The starting design is a 76-residue minibinder that lays its second and third helices against a DUF3168 domain-containing protein from Roseobacteraceae.

Target sequence: MLVAPLKTRLEGRVQELQGRLFTASDFMAVMESNVVPAGGVNGYLIPAGVTGVPTRGTGAISGFFTQEVRHGVSLVVLLRNVDRHGKRALDELDTFSADITAAVCGWAPDGVVGVFELQRAGVIETRHRGVLAYQFQFFITDQLRITP

Starting design: SKSRDEILRFLRDLEASIEDEDLKKIFRGIVIFIDFQFDFTDDPEEVANVFSALLDEFNSPEFREFAEEFREFIES

Co-folded model of the target and the binder:
């Protein structure tokens, strides 16, 4: 369960996100509607599932199977008050993104062996005018081990 | 393998089958979000994993069934 500790970490380390992190359910409602949430910044934590990294077919030869897996969580941030040319939001995004990345990457939640890593981040398209949407895909790597 | 258009058509067919209007609206938002994920990755397996994880958040038997149907569709 990675969403709750990630929420606590982000709200504690990134001032702009304090009280501004919401659920996947909240985000789906935003995506369905054309209504832009109030406030300057709103963030949404979205579980991204487990991704296996293939072992190239050789992992089972000696009677043990191991597979690297990644447990994913995405953060989508909606930045309101983008000016007509979008320049101000992009400048603020660079600093904001660095703060988010610094808060999460290399950090281990309590009771978790791995640390969060960034897989990918970038702008996503939205039809909401005056809103810049930016997605961070974070993950923690673990090992799936199966013994005879 | 499945194209972006084929995947979105499949998801919209699932959306159309939903009778509960509140659940349908949530699913419509999910479809829009999944469409945007193709700007991040062209790997249908990665998109399927995001879709399944997202559906699990709603504790809906219908959504869990949809996740299984989608994975079968992707793998076919």
């Amino acid at each position: 369960m990675l969403v709750a500790p990630l929420k606590t970490r982000l709200e504690g380390r990134v001032q702009e996100l304090q009280g501004r992190l919401f659920t996947a359910s909240d985000f789906m409602a935003v995506m369905e509607s054309n209504v832009v949430p109030a406030g300057g910044v709103n963030g949404y934590l979205i579980p991204a599932g487990v991704t296996g990294v293939p072992t190239r077919g050789t992992g089972a030869i000696s009677g043990f199977f191991t597979q690297e897996v990644r447990h994913g969580v995405s953060l989508v941030v909606l930045l309101r008050n983008v000016d007509r040319h979008g320049k101000r939001a992009l400048d603020e995004l660079d600093t904001f993104s660095a703060d988010i990345t610094a808060a999460v990457c290399g950090w281990a939640p309590d009771g978790v062996v791995g640390v969060f890593e960034l897989q990918r981040a970038g702008v996503i398209e939205t039809r909401h005018r005056g809103v810049l949407a930016y997605q961070f895909q974070f993950f923690i790597t673990d090992q799936l081990r199966i013994t005879p | 393998s499945k194209s972006r258009d084929e995947i979105l058509r499949f998801l919209r067919d699932l959306e159309a089958s939903i009778e509960d209007e509140d659940l349908k609206k949530i699913f419509r938002g999910i479809v829009i979000f999944i469409d945007f994920q193709f700007d991040f990755t062209d790997d249908p397996e990665e998109v399927a994993n995001v879709f399944s994880a997202l559906l699990d958040e709603f504790n809906s038997p219908e959504f869990r069934e949809f996740a299984e149907e989608f994975r079968e569709f992707i793998e076919s």

On helix 2, binder I30, I32 and F33 meet a hydrophobic patch formed by target F27, M28, M31 and I46, and binder R28 makes a salt bridge with target E32. Farther along, binder F36 and F40 reach a target strand and its adjoining loop. Helix 3 runs from target R120 past P47 and A48 to S25.

All structures and outcomes here are computed from predicted complexes, not measured. Each step edits the template, meaning the best design up to that point, and is compared with it. Edits always name binder residues.

What happens when helix 3 takes E46M/A53V?

Prediction: Affinity is lower, and the template stands. Binder E46 forms a salt bridge with target R120 and a hydrogen bond with Q119, while uncharged methionine only grazes target Q119 and Q137. Valine at 53 keeps alanine's contact with target P47 but loses A48. Either edit could be responsible.

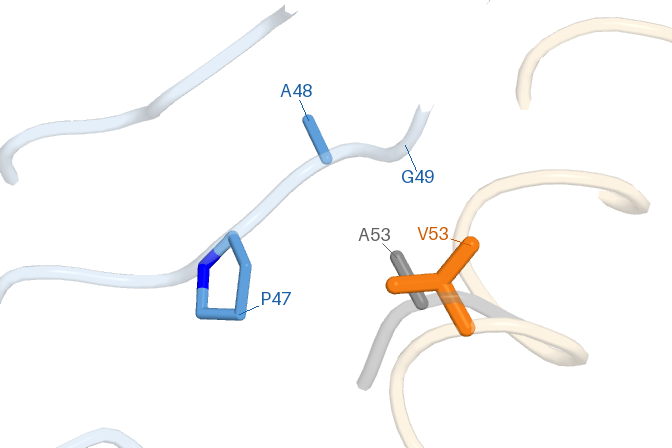
A53V beside target P47, A48 and G49, with the old side chain in gray, the new one in orange and target residues in blue. Throughout, dashed lines are the polar contacts of just the one model drawn; some don't hold up in repeat predictions, and the text doesn't count them.

How does the design respond to F40I/E57D, one edit on each interface helix?

Prediction: The pair weakens binding and is set aside. In the template, binder F40 spreads across target R120, A121, G122, I124, Q135 and Q137, and binder E57 rests against target P47. The edited binder cannot be placed reliably, so its contacts are unknown. Losing the broad ring is a plausible cause, though this step cannot separate the edits.

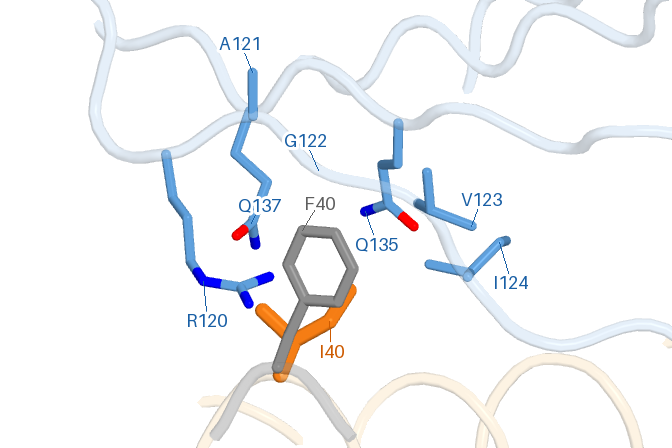
F40I with target R120 through I124, Q135 and Q137.

What do two histidines, K25H/E46H, do?

Prediction: Together they are harmful, so neither is kept. Binder H25 retains lysine's contact with target E32 and adds a hydrogen bond to it. Binder H46, however, merely brushes target Q137, giving up the bonds to R120 and Q119. Both pairs that remove this glutamate fare worse, which suggests that its negative charge matters without isolating it.

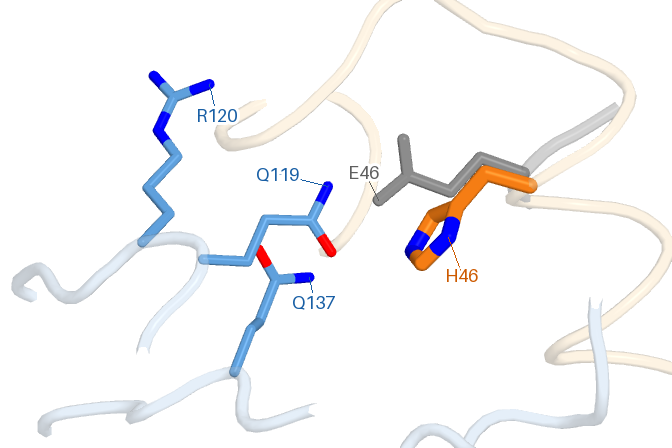
E46H near target Q119, R120 and Q137.

What follows from V50L, which adds one carbon on helix 3?

Prediction: Affinity is higher, and V50L enters the template. Both side chains touch target A48, and binder F33 now also reaches target V76. Leucine extends farther than valine and suits a helix better, so it may fill the space beside the small alanine more snugly.

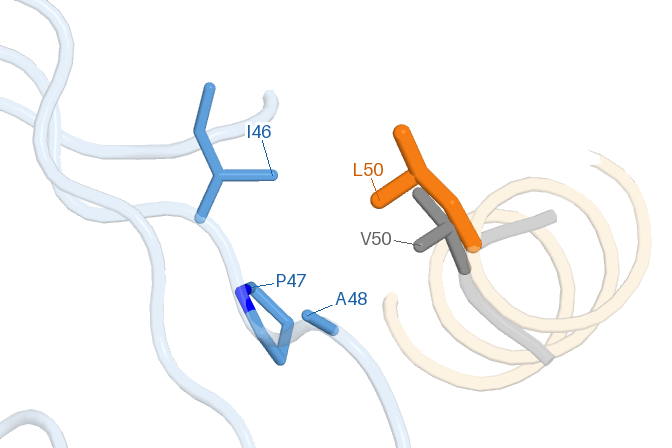
V50L beside target I46, P47 and A48.

And E57D on its own?

Prediction: It is harmless but brings no gain, so E57 stays for now. Aspartate keeps the charge and, although shorter, still lies against target P47. This points toward F40I as the trouble in the earlier pair.

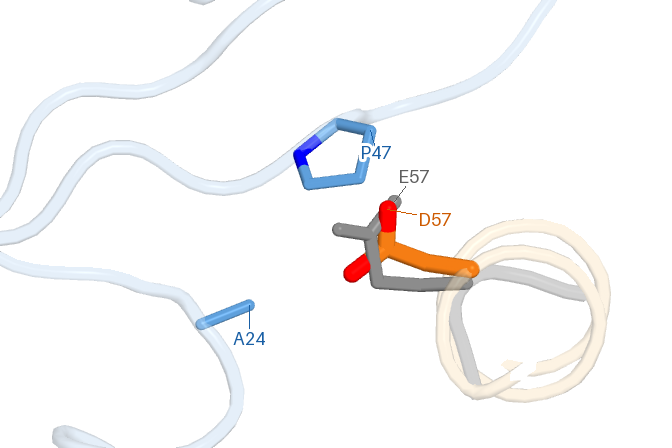
E57D with target A24 and P47.

Does I26L, an exchange of isomers on helix 2, make a difference?

Prediction: It strengthens binding and is carried forward. Isoleucine scarcely reaches target M28, whereas leucine settles against it. Binder F58 gains contact with target A24 and M28, while binder L54 loses touch with target I46. Moving the side chain's branch away from the backbone may let the helices seat more comfortably.

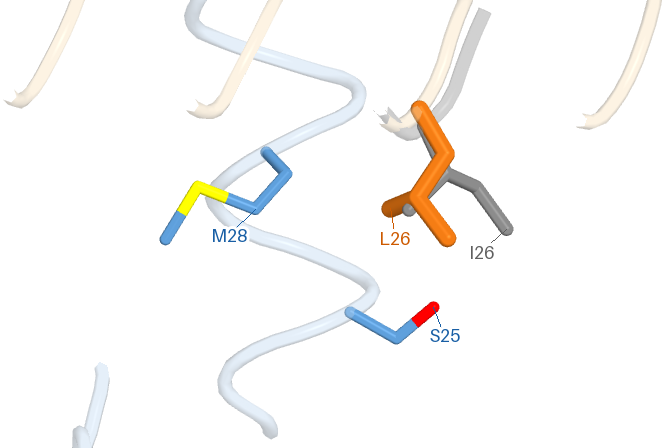
I26L next to target S25 and M28.

What about the opposite exchange on helix 3, L54I?

Prediction: Here affinity is lower, and leucine remains. Isoleucine keeps the contact with target M28 and adds target I46, while binder F58 slips away from target A24. With one contact gained and another lost, these changes offer no clear explanation.

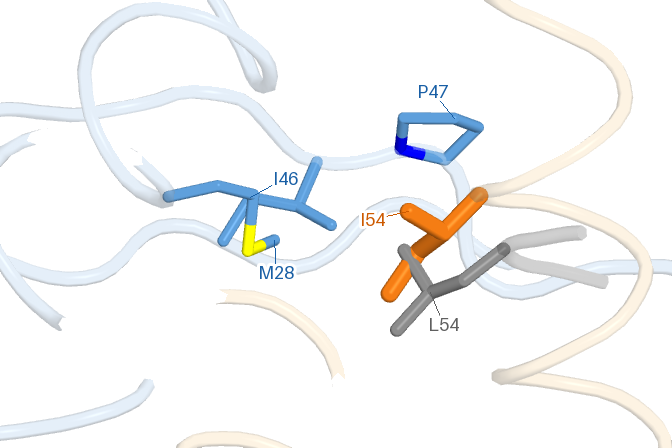
L54I among target M28, I46 and P47.

How do two amide side chains, I30Q/L50N, fare?

Prediction: They weaken binding severely and are dropped. Binder Q30 still meets target M28, and binder N50 still meets target A48, but polar groups now face nonpolar partners. Shielding an amide from water without giving it hydrogen bonds is costly, which may explain the result, though each edit's share is unknown. Elsewhere, binder A53 loses target A48, binder F58 loses target M28, and binder E46 loses a hydrogen bond it has by now formed with target Q137.

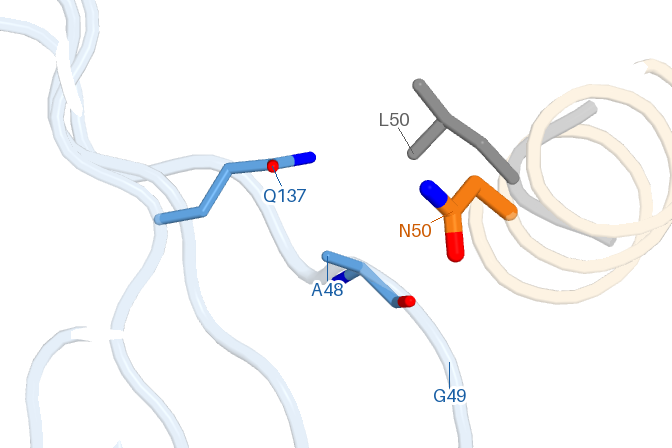
L50N near target A48, G49 and Q137.

Where does F36I/E57D take the design?

Prediction: The pair is helpful, and both edits join the template. Binder F36 lies against target M31, E125 and T126, whereas the smaller isoleucine engages target I124 instead. Binder D57 stays on target P47, and binder L54 regains target I46. Since E57D alone changes little on an earlier template, F36I is the likelier source, perhaps because a compact aliphatic group fits this loop better than a ring.

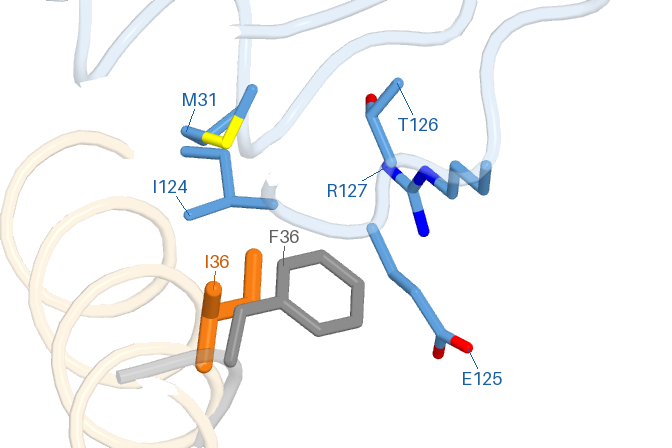
F36I with target M31, I124, E125, T126 and R127.

What does a similar change from aromatic to aliphatic, F33L, do on the same helix?

Prediction: Affinity is far lower, so the template keeps F33. Its ring nestles among target F27, M28 and I46, and with leucine there the binder has no dependable modelled position. Leucine is also hydrophobic, so the ring's size and flat shape are probably what this patch needs.

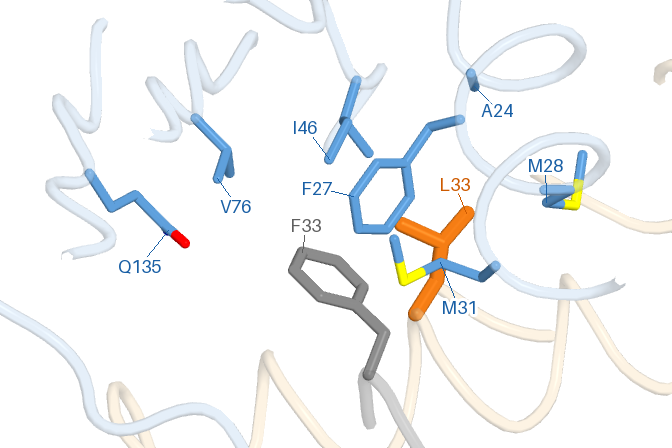
F33L amid target A24, F27, M28, M31, I46, V76 and Q135.

What comes of L54I/D57E on the present template?

Prediction: Affinity is about the same, and the pair is not adopted. Binder position 54 touches target M28 and I46 with either isomer, and position 57 touches target P47 with either acid. Binder F33 picks up target V76 with no evident benefit.

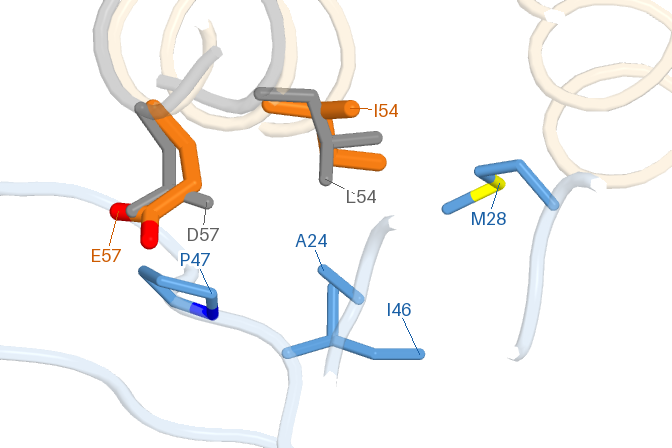
L54I/D57E beside target A24, M28, I46 and P47.

And if L54I is made alone this time?

Prediction: It is harmless, with no gain to carry forward. Contacts with target M28 and I46 persist, binder F33 reaches target V76, and binder E46 adds a hydrogen bond to target Q119. The same edit is harmful before F36I/E57D, so its effect appears to depend on the surrounding design. With the previous step, this also suggests that either acid serves at 57.

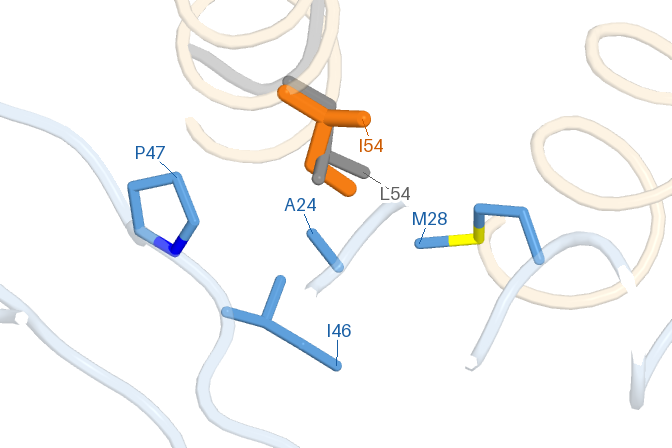
L54I with target A24, M28, I46 and P47.

What is the effect of F40Q, near the end of helix 2?

Prediction: It weakens binding, and F40 stays. Glutamine holds on to target I124 but gives up R120, A121, G122, Q135 and Q137, and binder E46 loses its hydrogen bond to target Q137. The tiny side chain of target A121 and the absence of one at G122 probably leave a flat surface that a ring covers well. That would fit the F40I pair too.

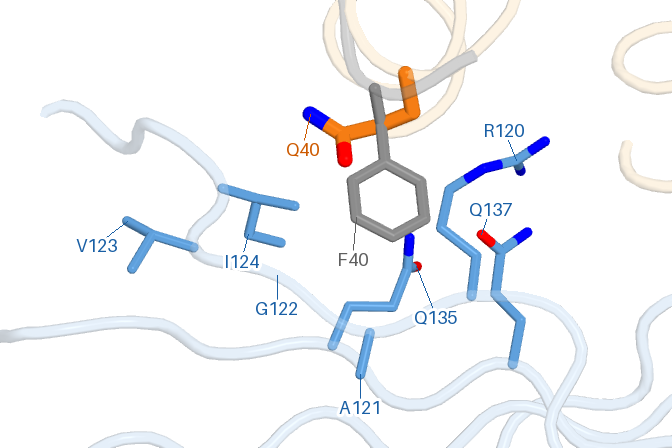
F40Q against target R120 through I124, Q135 and Q137.

Does the choice of isomer matter in I36L?

Prediction: Affinity is essentially unchanged, so isoleucine remains. The contact moves from target I124 to its neighbor E125. Touching I124 therefore seems dispensable at this position, and a medium-sized aliphatic side chain may be all that is needed.

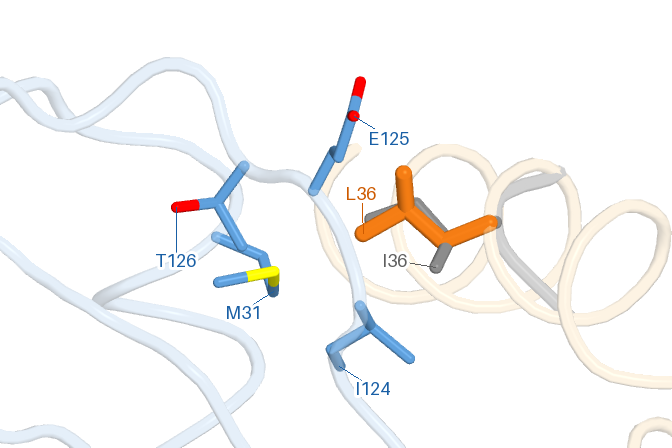
I36L near target M31, I124, E125 and T126.

What if helix 2 gives up one carbon through I30V?

Prediction: The edit is harmless, and the template stays as it is. Valine still reaches target M28 and keeps the contact nonpolar, so isoleucine's extra carbon seems to add little.

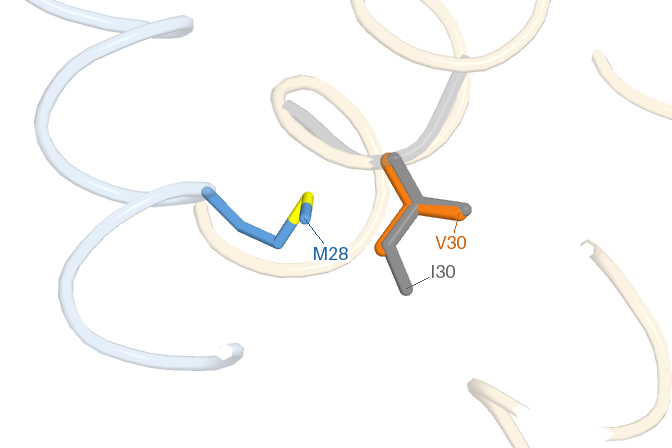
I30V beside target M28.

How does a polar residue do in L26N?

Prediction: Affinity holds about level, and L26 is retained. Asparagine makes only faint contact with target M28, while binder F58 loses target A24 and binder F33 gains target V76. The earlier benefit of I26L is thus hard to assign to closer contact with M28. Removing isoleucine's branch near the backbone may matter more, since leucine and asparagine both lack it.

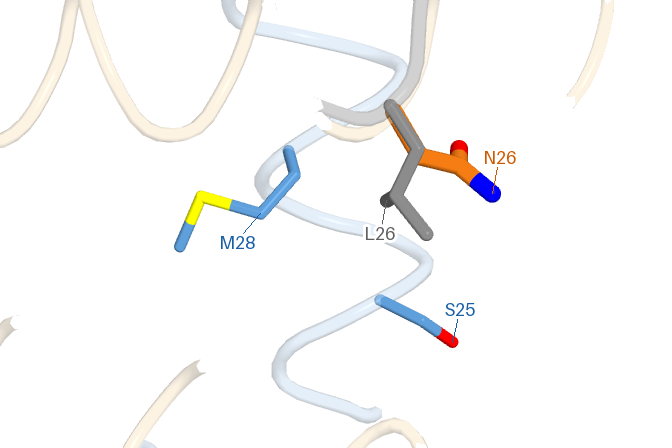
L26N with target S25 and M28.

What does a larger ring on helix 3, F58W, bring?

Prediction: It is harmful, so phenylalanine stays. Tryptophan touches the same target residues, A24, S25 and M28, and the contacts do not explain the loss. Its bulk may be awkward against this target helix.

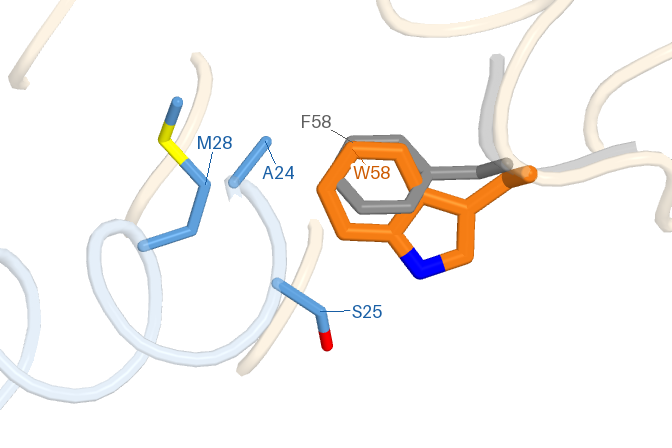
F58W against target A24, S25 and M28.

What about D42W, in the loop between helices 2 and 3?

Prediction: Affinity hardly moves, and the edit is left out. Neither aspartate nor tryptophan makes lasting contact with the target, so the added hydrophobic surface apparently has nothing to bind.

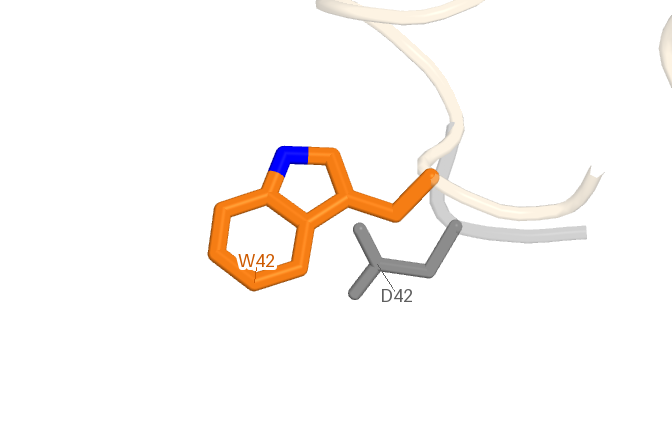
D42W, with no target residue near enough to be drawn.

The best design overall carries I26L/F36I/L50 from the accepted steps together with D57, which in full is I26L/F36I/V50L/E57D relative to the start. Its predicted affinity is far higher than the starting design's, and its interface is modelled with confidence.

Final design: SKSRDEILRFLRDLEASIEDEDLKKLFRGIVIFIDIQFDFTDDPEEVANLFSALLDDFNSPEFREFAEEFREFIES

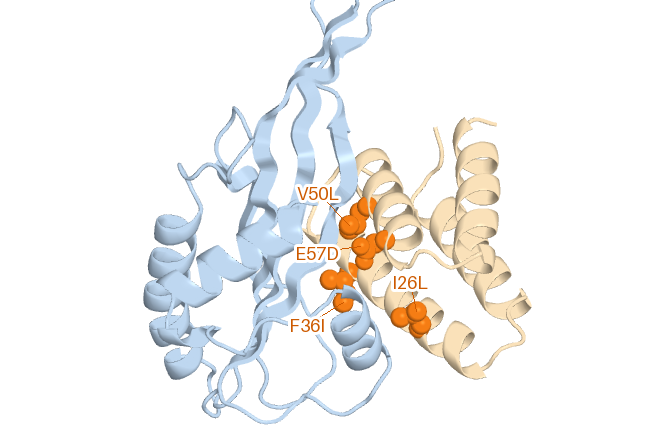
The whole final complex, with the target in pale blue, the binder in pale orange and side chains that differ from the start as orange spheres.

So what does this target want from a binder? The predictions favor two phenylalanine anchors: binder F33 among target F27, M28 and I46, and binder F40 across the strand surface around target A121 and G122. Binder F58, against target A24, S25 and M28, does better than a larger tryptophan.

Around these rings, the predictions favor modest aliphatic side chains: leucine at binder position 50 beside target A48, isoleucine or leucine at 36 beside the target loop, and isoleucine or valine at 30 against target M28. Leucine is the safer choice at 54. Position 26 prefers leucine to isoleucine but tolerates asparagine, and 57 accepts either acid.

Among the polar contacts, the predictions support keeping binder E46 opposite target R120, although it is only ever edited in pairs. Binder R28 with target E32 and binder Q37 with target Q135 remain paired in the final design but are untested. The changes they argue against are giving up the rings at 33 or 40, enlarging the ring at 58, and making 30 and 50 polar together, while extra bulk at loop position 42 offers no predicted gain.